Biochemist: The target is the bacterial purine nucleoside phosphorylase BT_4389: MISITKDKRMLGYESLSSYSNISHFVTTRQGGCSEGNYASFNCTPYSGDEAEKVRRNQTLLMEGMSQIPEELVIPVQTHETNYLLIGDAYLSASSQQRQEMLHGVDALITREPGYCLCISTADCVPVLVYDKKHGAIAAIHAGWRGTVAYIVRDTLLRMEKEFGTSGEDVVACIGPSISLASFEVGEEVYEAFQKNGFDMPRISIRKEETGKHHIDLWEANRMQILAFGVPSGQVELARICTYIHHDEFFSARRLGIKSGRILSGIMIHK

The starting design is a 77-residue minibinder: MTDEELARLIHAGFLILKRNPGASRREVYREIQKEGSGEAAATAHQLLFDMLDEFQIDDPDNAEFQDEASAARVLRR

Structure prediction before any mutation:
């Protein structure tokens, strides 16, 4: 990943940074005002952090962007496969209605300039999508429940229906998240992936030390992107484990549920 | 909002799931909103499902969520 800001507050993907008509970012823990398990750059509301510190961090985030968004679109994520199109219905909605529309949403899609699509993670997989032909974007939160339920595939299929998106025109990025080495799971999680048709030898190992399975959420989500027809050279993986690198990135498995979140965002320029 | 208020609202959300196993996650949010402020309800809603995902807790009778004190302990890890 490349640094967008000198203080390493915000990172970007090499593949997306070549497009001047979009902005994107992945936040680190650096350069904010939050404290404790939220230290320091928590931009996500609904995490239990102080609202004023979140607002100050969001101001710093927007100052670090090359173009100020009309809105940071941040859903309340519930680890399902629901998506929201940021289009006419959302744009015509009141602020109160928009807040209601954003509950129980784990993926966002749009073609509207100025709306920064955001998703929050701490170990779960963030995926940013750019359709360079149709000027469409997506942000996807893929925890293990969303991954096993094919949220990435479903979001891409919805972009195809709404925008005409085709795999050859997609650039997709998988961000900092929990690695295979760190993502120890119980038998029920392993069985869920097996039942849902995942190639288990490709996405799992069994650790001799614990006798427990580990799941490769990076590969499990990458397979969905490739199956949609995205060329492998247009899929970028950060390959940064948030559990191991919890000094630079928030990790709920390290810090607890009451901790900060990584914010990943993508926006079409006006 | 305090950890006690948050634990109370999370516990309320768990009770809604226990009483209505087929409730959508948006329906759970609307019921939590009856118990607390909009911000507190949205926070409790997100953290409830983060907990269920992280700890792989799907059983509405799970001992860790049977009362407010238990919910508070899970919040602290």

How does it sit?

Structural biologist: All structures and outcomes here are computed, not measured. The binder's third helix supplies most of the interface, touching target Y46, T78, H79, R145 and I257. Its second helix reaches target E80 and H103.

Biochemist: What do the binder mutations F49Y, Q56G and D58V do?

Structural biologist: Predicted affinity is about level, so the start remains the working design. Either ring at 49 rests on target T78. In the loop after helix 3, G56 largely gives up target V189, while V58 trades a salt bridge with target R145 for contact with target W144 and E188. Gains and losses may cancel.

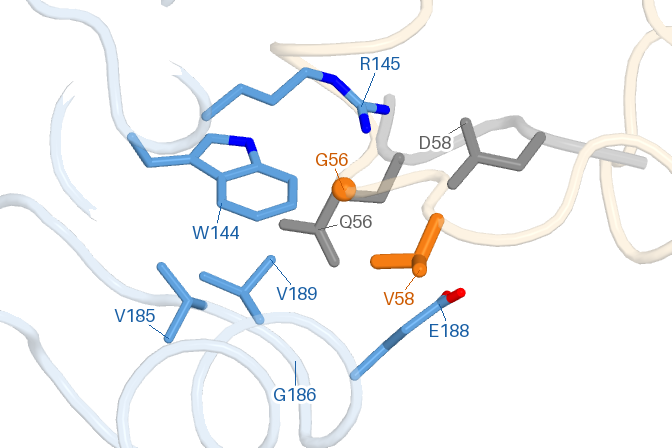
Q56G and D58V near target W144, R145 and E188, with old side chains gray, new ones orange and target residues blue. Only one of the repeated predictions is pictured each time, with dashes for its possible hydrogen bonds; a bond that most other predictions lack is treated as absent in the text.

Biochemist: And Q46N with R77Q?

Structural biologist: That candidate ranks worse. Binder Q46 lies against target Y46 and hydrogen-bonds to the backbone of target Q77. The shorter asparagine loses both, bonding to the target's Y46 backbone instead. The binder's terminal residue only grazes the target either way, so lost reach at 46 is the likelier cause.

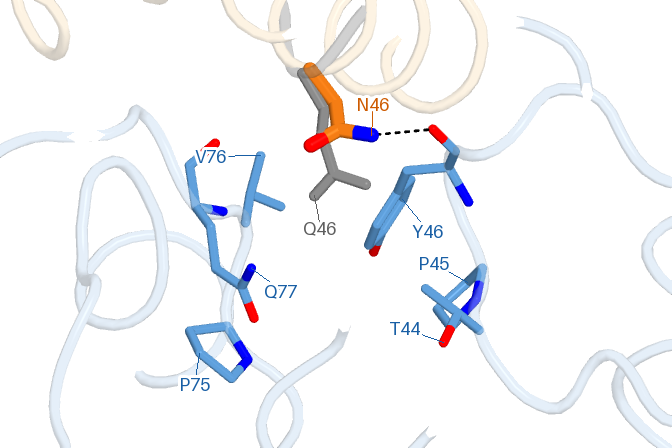
Q46N beside target Y46, V76 and Q77.

Biochemist: What about T43V and E54Q in helix 3?

Structural biologist: The modelled interface improves, and both are kept. V43 still meets target Y46, now with a nonpolar side chain. Q54 exchanges a salt bridge to target R253 for packing and a hydrogen bond to the backbone of target A252. Neither mutation can be credited alone.

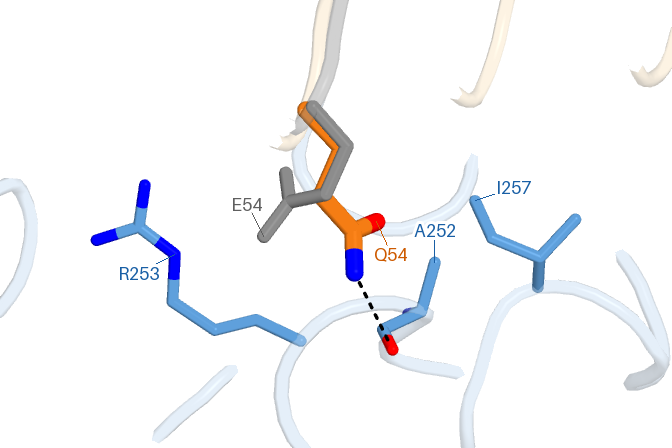
E54Q with target A252, R253 and I257.

Biochemist: Then Q54Y?

Structural biologist: Predicted affinity falls. Tyrosine still touches target A252 and I257 but loses the backbone hydrogen bond, which its bulk apparently cannot replace. Q54 stays.

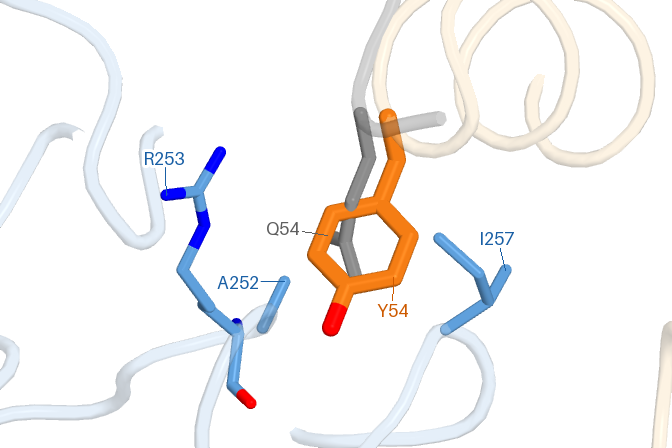
Q54Y beside target A252, R253 and I257.

Biochemist: How does its neighbour D53E fare?

Structural biologist: It gives a better predicted binder and joins the working design. Glutamate keeps contact with target H79 and the target's W144 backbone, adds packing against target G143, W144 and R145, and forms a salt bridge with that arginine. The extra methylene probably carries the same charge to a better position.

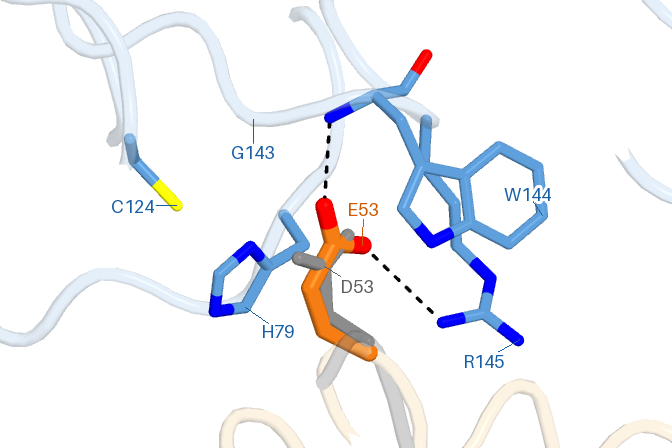
D53E among target H79, G143, W144 and R145.

Biochemist: Suppose V43L, H45W and E53D come together.

Structural biologist: The predicted effect is strongly negative, and the binder cannot be placed reliably, so its new contacts are unknown. Shortening E53 undoes the previous gain, while larger residues at 43 and 45 might crowd target Y46, V76 and T78.

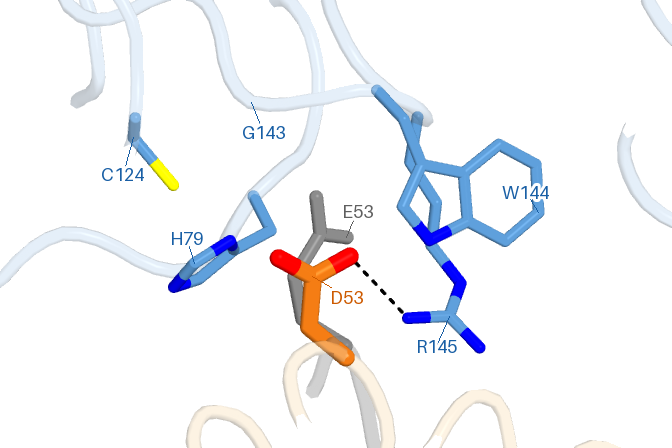
E53D with target H79, W144 and R145.

Biochemist: What happens with Q54E and Q56G?

Structural biologist: The modelled interface deteriorates. E54 regains the salt bridge to target R253 but leaves target A252 and I257. Glycine loses Q56's packing against target V185 and V189 and its bond to the target's G186 backbone. Q56 is more engaged than at the start, so removing it may now cost more.

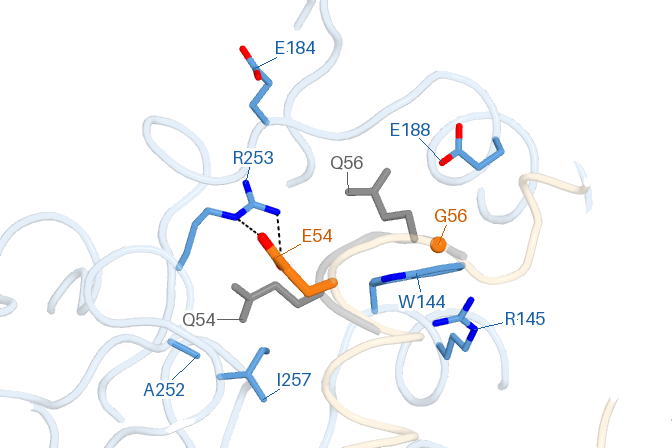
Q56G and Q54E near target W144, R145, A252 and R253.

Biochemist: And Q46M with L75P?

Structural biologist: Predicted affinity falls sharply. Methionine stays against target Y46 but cannot reproduce glutamine's bond to the target's Q77 backbone. In helix 4, proline loses leucine's contact with target K258 and may distort the helix. Either could be responsible.

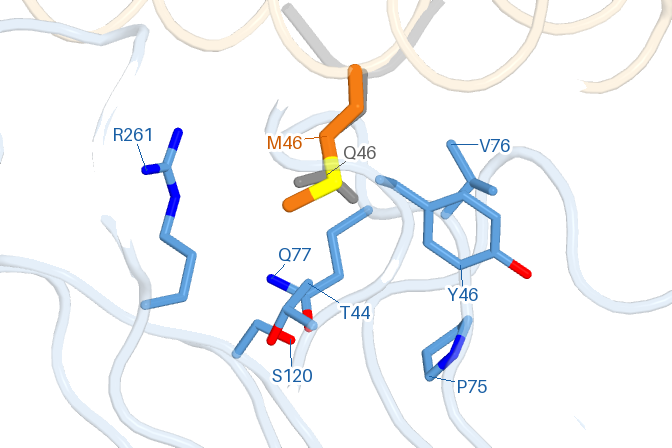
Q46M beside target Y46, V76 and Q77.

Biochemist: How about L52R, Q54M and F55Q, at the end of helix 3?

Structural biologist: This is a much poorer predicted binder. R52 keeps its backbone bond to target R145 but brings a positive charge beside it, probably causing repulsion. M54 loses the hydrogen bond to target A252, and Q55 loses the ring's hydrophobic contact with target I257.

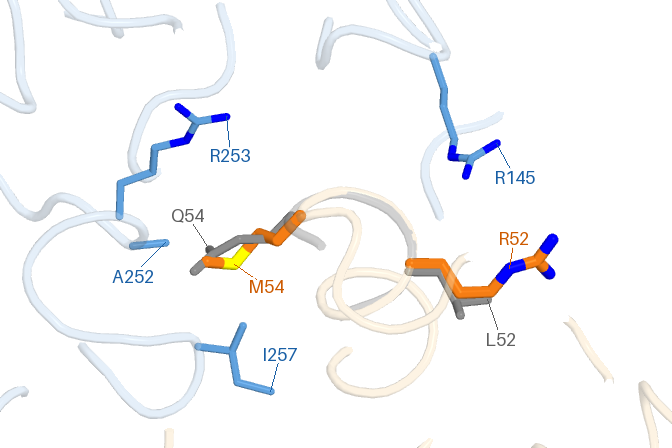
Q54M and L52R near target R145, A252 and I257.

Biochemist: In helix 2, what do R25K and R26E do?

Structural biologist: Their predicted effect is negative. R25 bonds to the target's T78 backbone and pairs with target E80, whereas lysine just touches target G104. E26 loses arginine's bonds to the backbone of target M101 and H103, plausibly because a carboxylate cannot donate them.

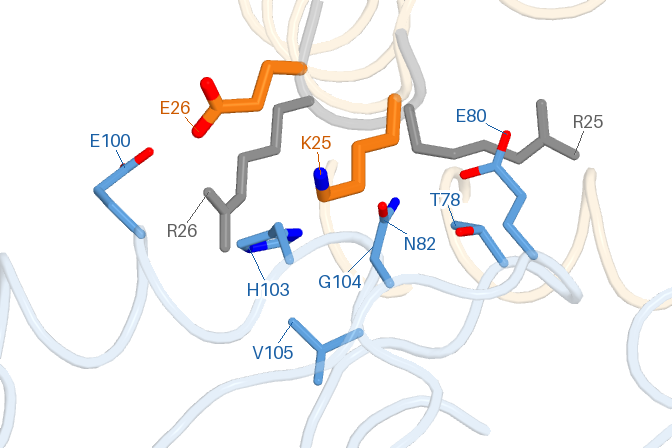
R25K and R26E near target T78, E80, H103 and G104.

Biochemist: And Y29L, further along that helix?

Structural biologist: It ranks worse. Leucine still touches target H103, but binder R26 loses its packing with target M101, as does binder H45 with target V76. The ring may help seat this whole patch.

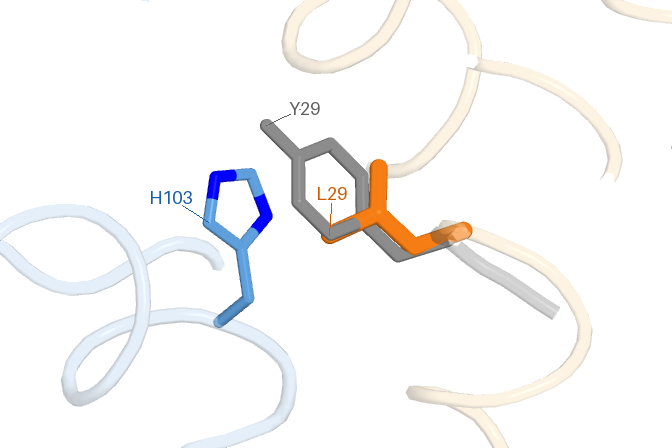
Y29L beside target H103.

Biochemist: What comes of R25S, Q54E and D58T?

Structural biologist: Predicted affinity rises, and all three carry forward. S25 hydrogen-bonds to target T78, giving up the salt bridge with target E80. E54 pairs with target R253, although it approaches the like-charged target D123. T58 swaps a salt bridge with target R145 for packing against target W144. These mixed exchanges do not clearly explain the gain.

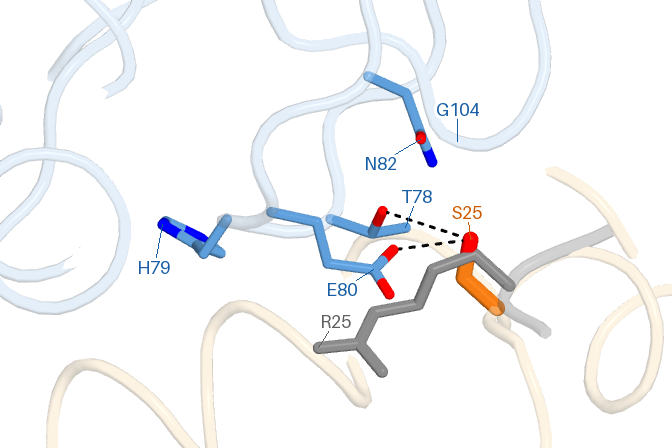
R25S near target T78, H79 and E80.

Biochemist: Then S25R, Q56D and I57P?

Structural biologist: The modelled interface deteriorates greatly, even though R25 recovers its earlier contacts. D56 loses glutamine's bonds to the backbone of target E184 and G186 and sits by the negative target E188. Proline, lacking an amide hydrogen, loses I57's backbone bond to target R145. The loop mutations seem the likelier cause.

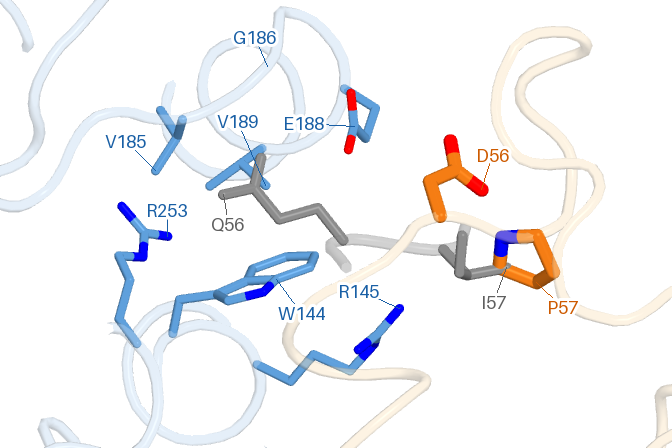
Q56D and I57P near target R145, G186 and E188.

Biochemist: What does Q56E do alone?

Structural biologist: The predicted effect is about neutral, and Q56 stays. Glutamate loses the bond to target E184 but preserves the contacts with target V185, G186 and V189. Negative charge seems tolerable here at this side-chain length.

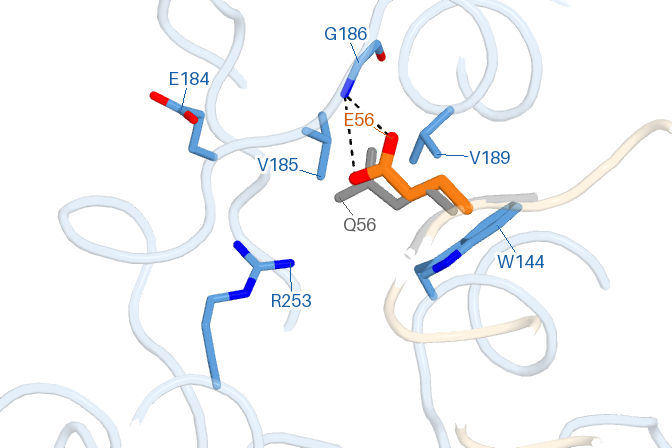
Q56E with target E184, V185, G186 and V189.

Biochemist: And L52M with I57F?

Structural biologist: The candidate is a poorer predicted binder. Both positions keep their backbone bonds to target R145, so the contacts leave the decline unexplained.

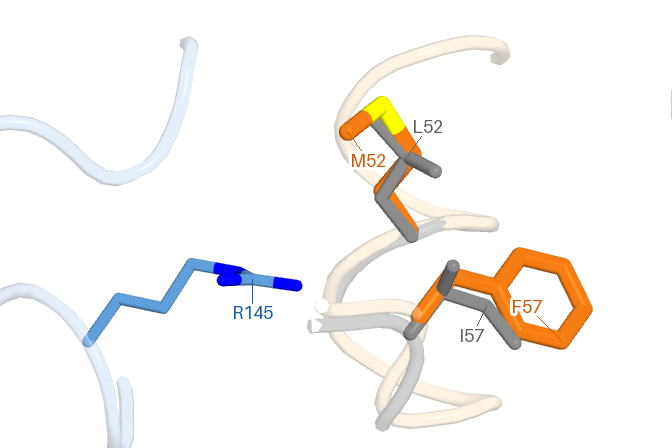
L52M and I57F around target R145.

Biochemist: How do E39L and E64P fare?

Structural biologist: The pair ranks better and enters the working design. In helix 3, E39 only brushes target A51, whereas leucine settles against target P45 and Y46, plausibly extending the hydrophobic contact. Loop position 64 has no lasting target contact either way, though proline could help by stiffening the loop.

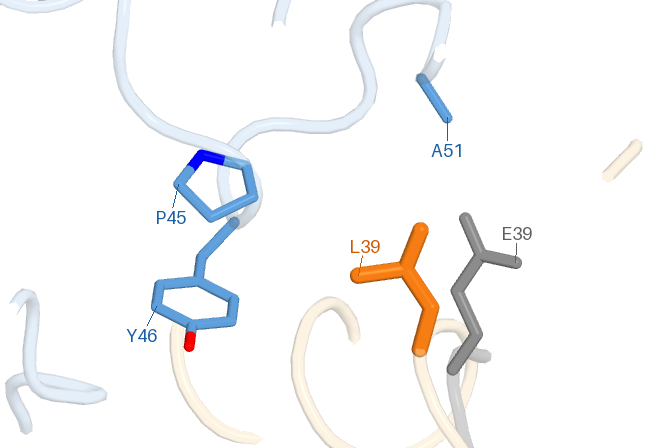
E39L near target P45, Y46 and A51.

Biochemist: What about R26W?

Structural biologist: Predicted affinity hardly moves, so R26 stays. Tryptophan replaces hydrogen bonds to the backbone of target E100 and M101 with packing against target E100 and H103, apparently an even trade.

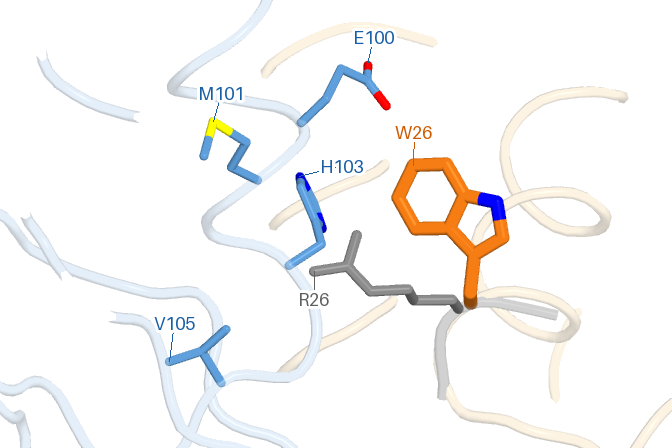
R26W beside target E100, M101 and H103.

Biochemist: Which design comes out best overall?

Structural biologist: The one carrying R25S, E39L, T43V, D53E, D58T and E64P, with position 54 back at glutamate. It ranks far better than the start, and its interface is predicted with confidence. Its sequence is: MTDEELARLIHAGFLILKRNPGASSREVYREIQKEGSGLAAAVAHQLLFDMLEEFQITDPDNAPFQDEASAARVLRR

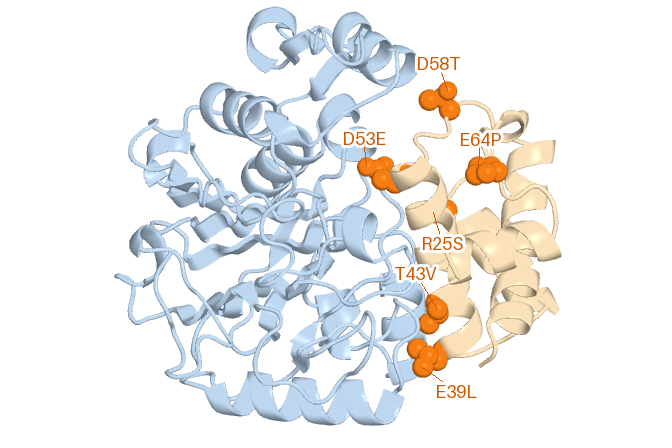
The final complex, with the target pale blue, the binder pale orange and side chains that differ from the start as orange spheres.

Biochemist: So what does this target want from a binder?

Structural biologist: The predictions favor a helix with acidic and hydrophobic anchors. The clearest preference is glutamate at 53, reaching target W144 and R145, while the unvaried D50 meets target H79 and R261. Nonpolar L39 and V43 cover target Y46, and L47 and M51 cover target I257. Tyrosine is preferred to leucine at 29, beside target H103.

Long polar side chains appear to suit the target's exposed backbone and nearby charges: glutamine at 46, and glutamine or glutamate at 54 and 56. Serine fits at 25, and arginine or tryptophan at 26. The predictions disfavor tyrosine at 54. With less certainty, because the mutations come in groups, they also argue against tryptophan at 45, positive charge at 52, aspartate at 56, glutamate at 26, and proline at 57 or 75.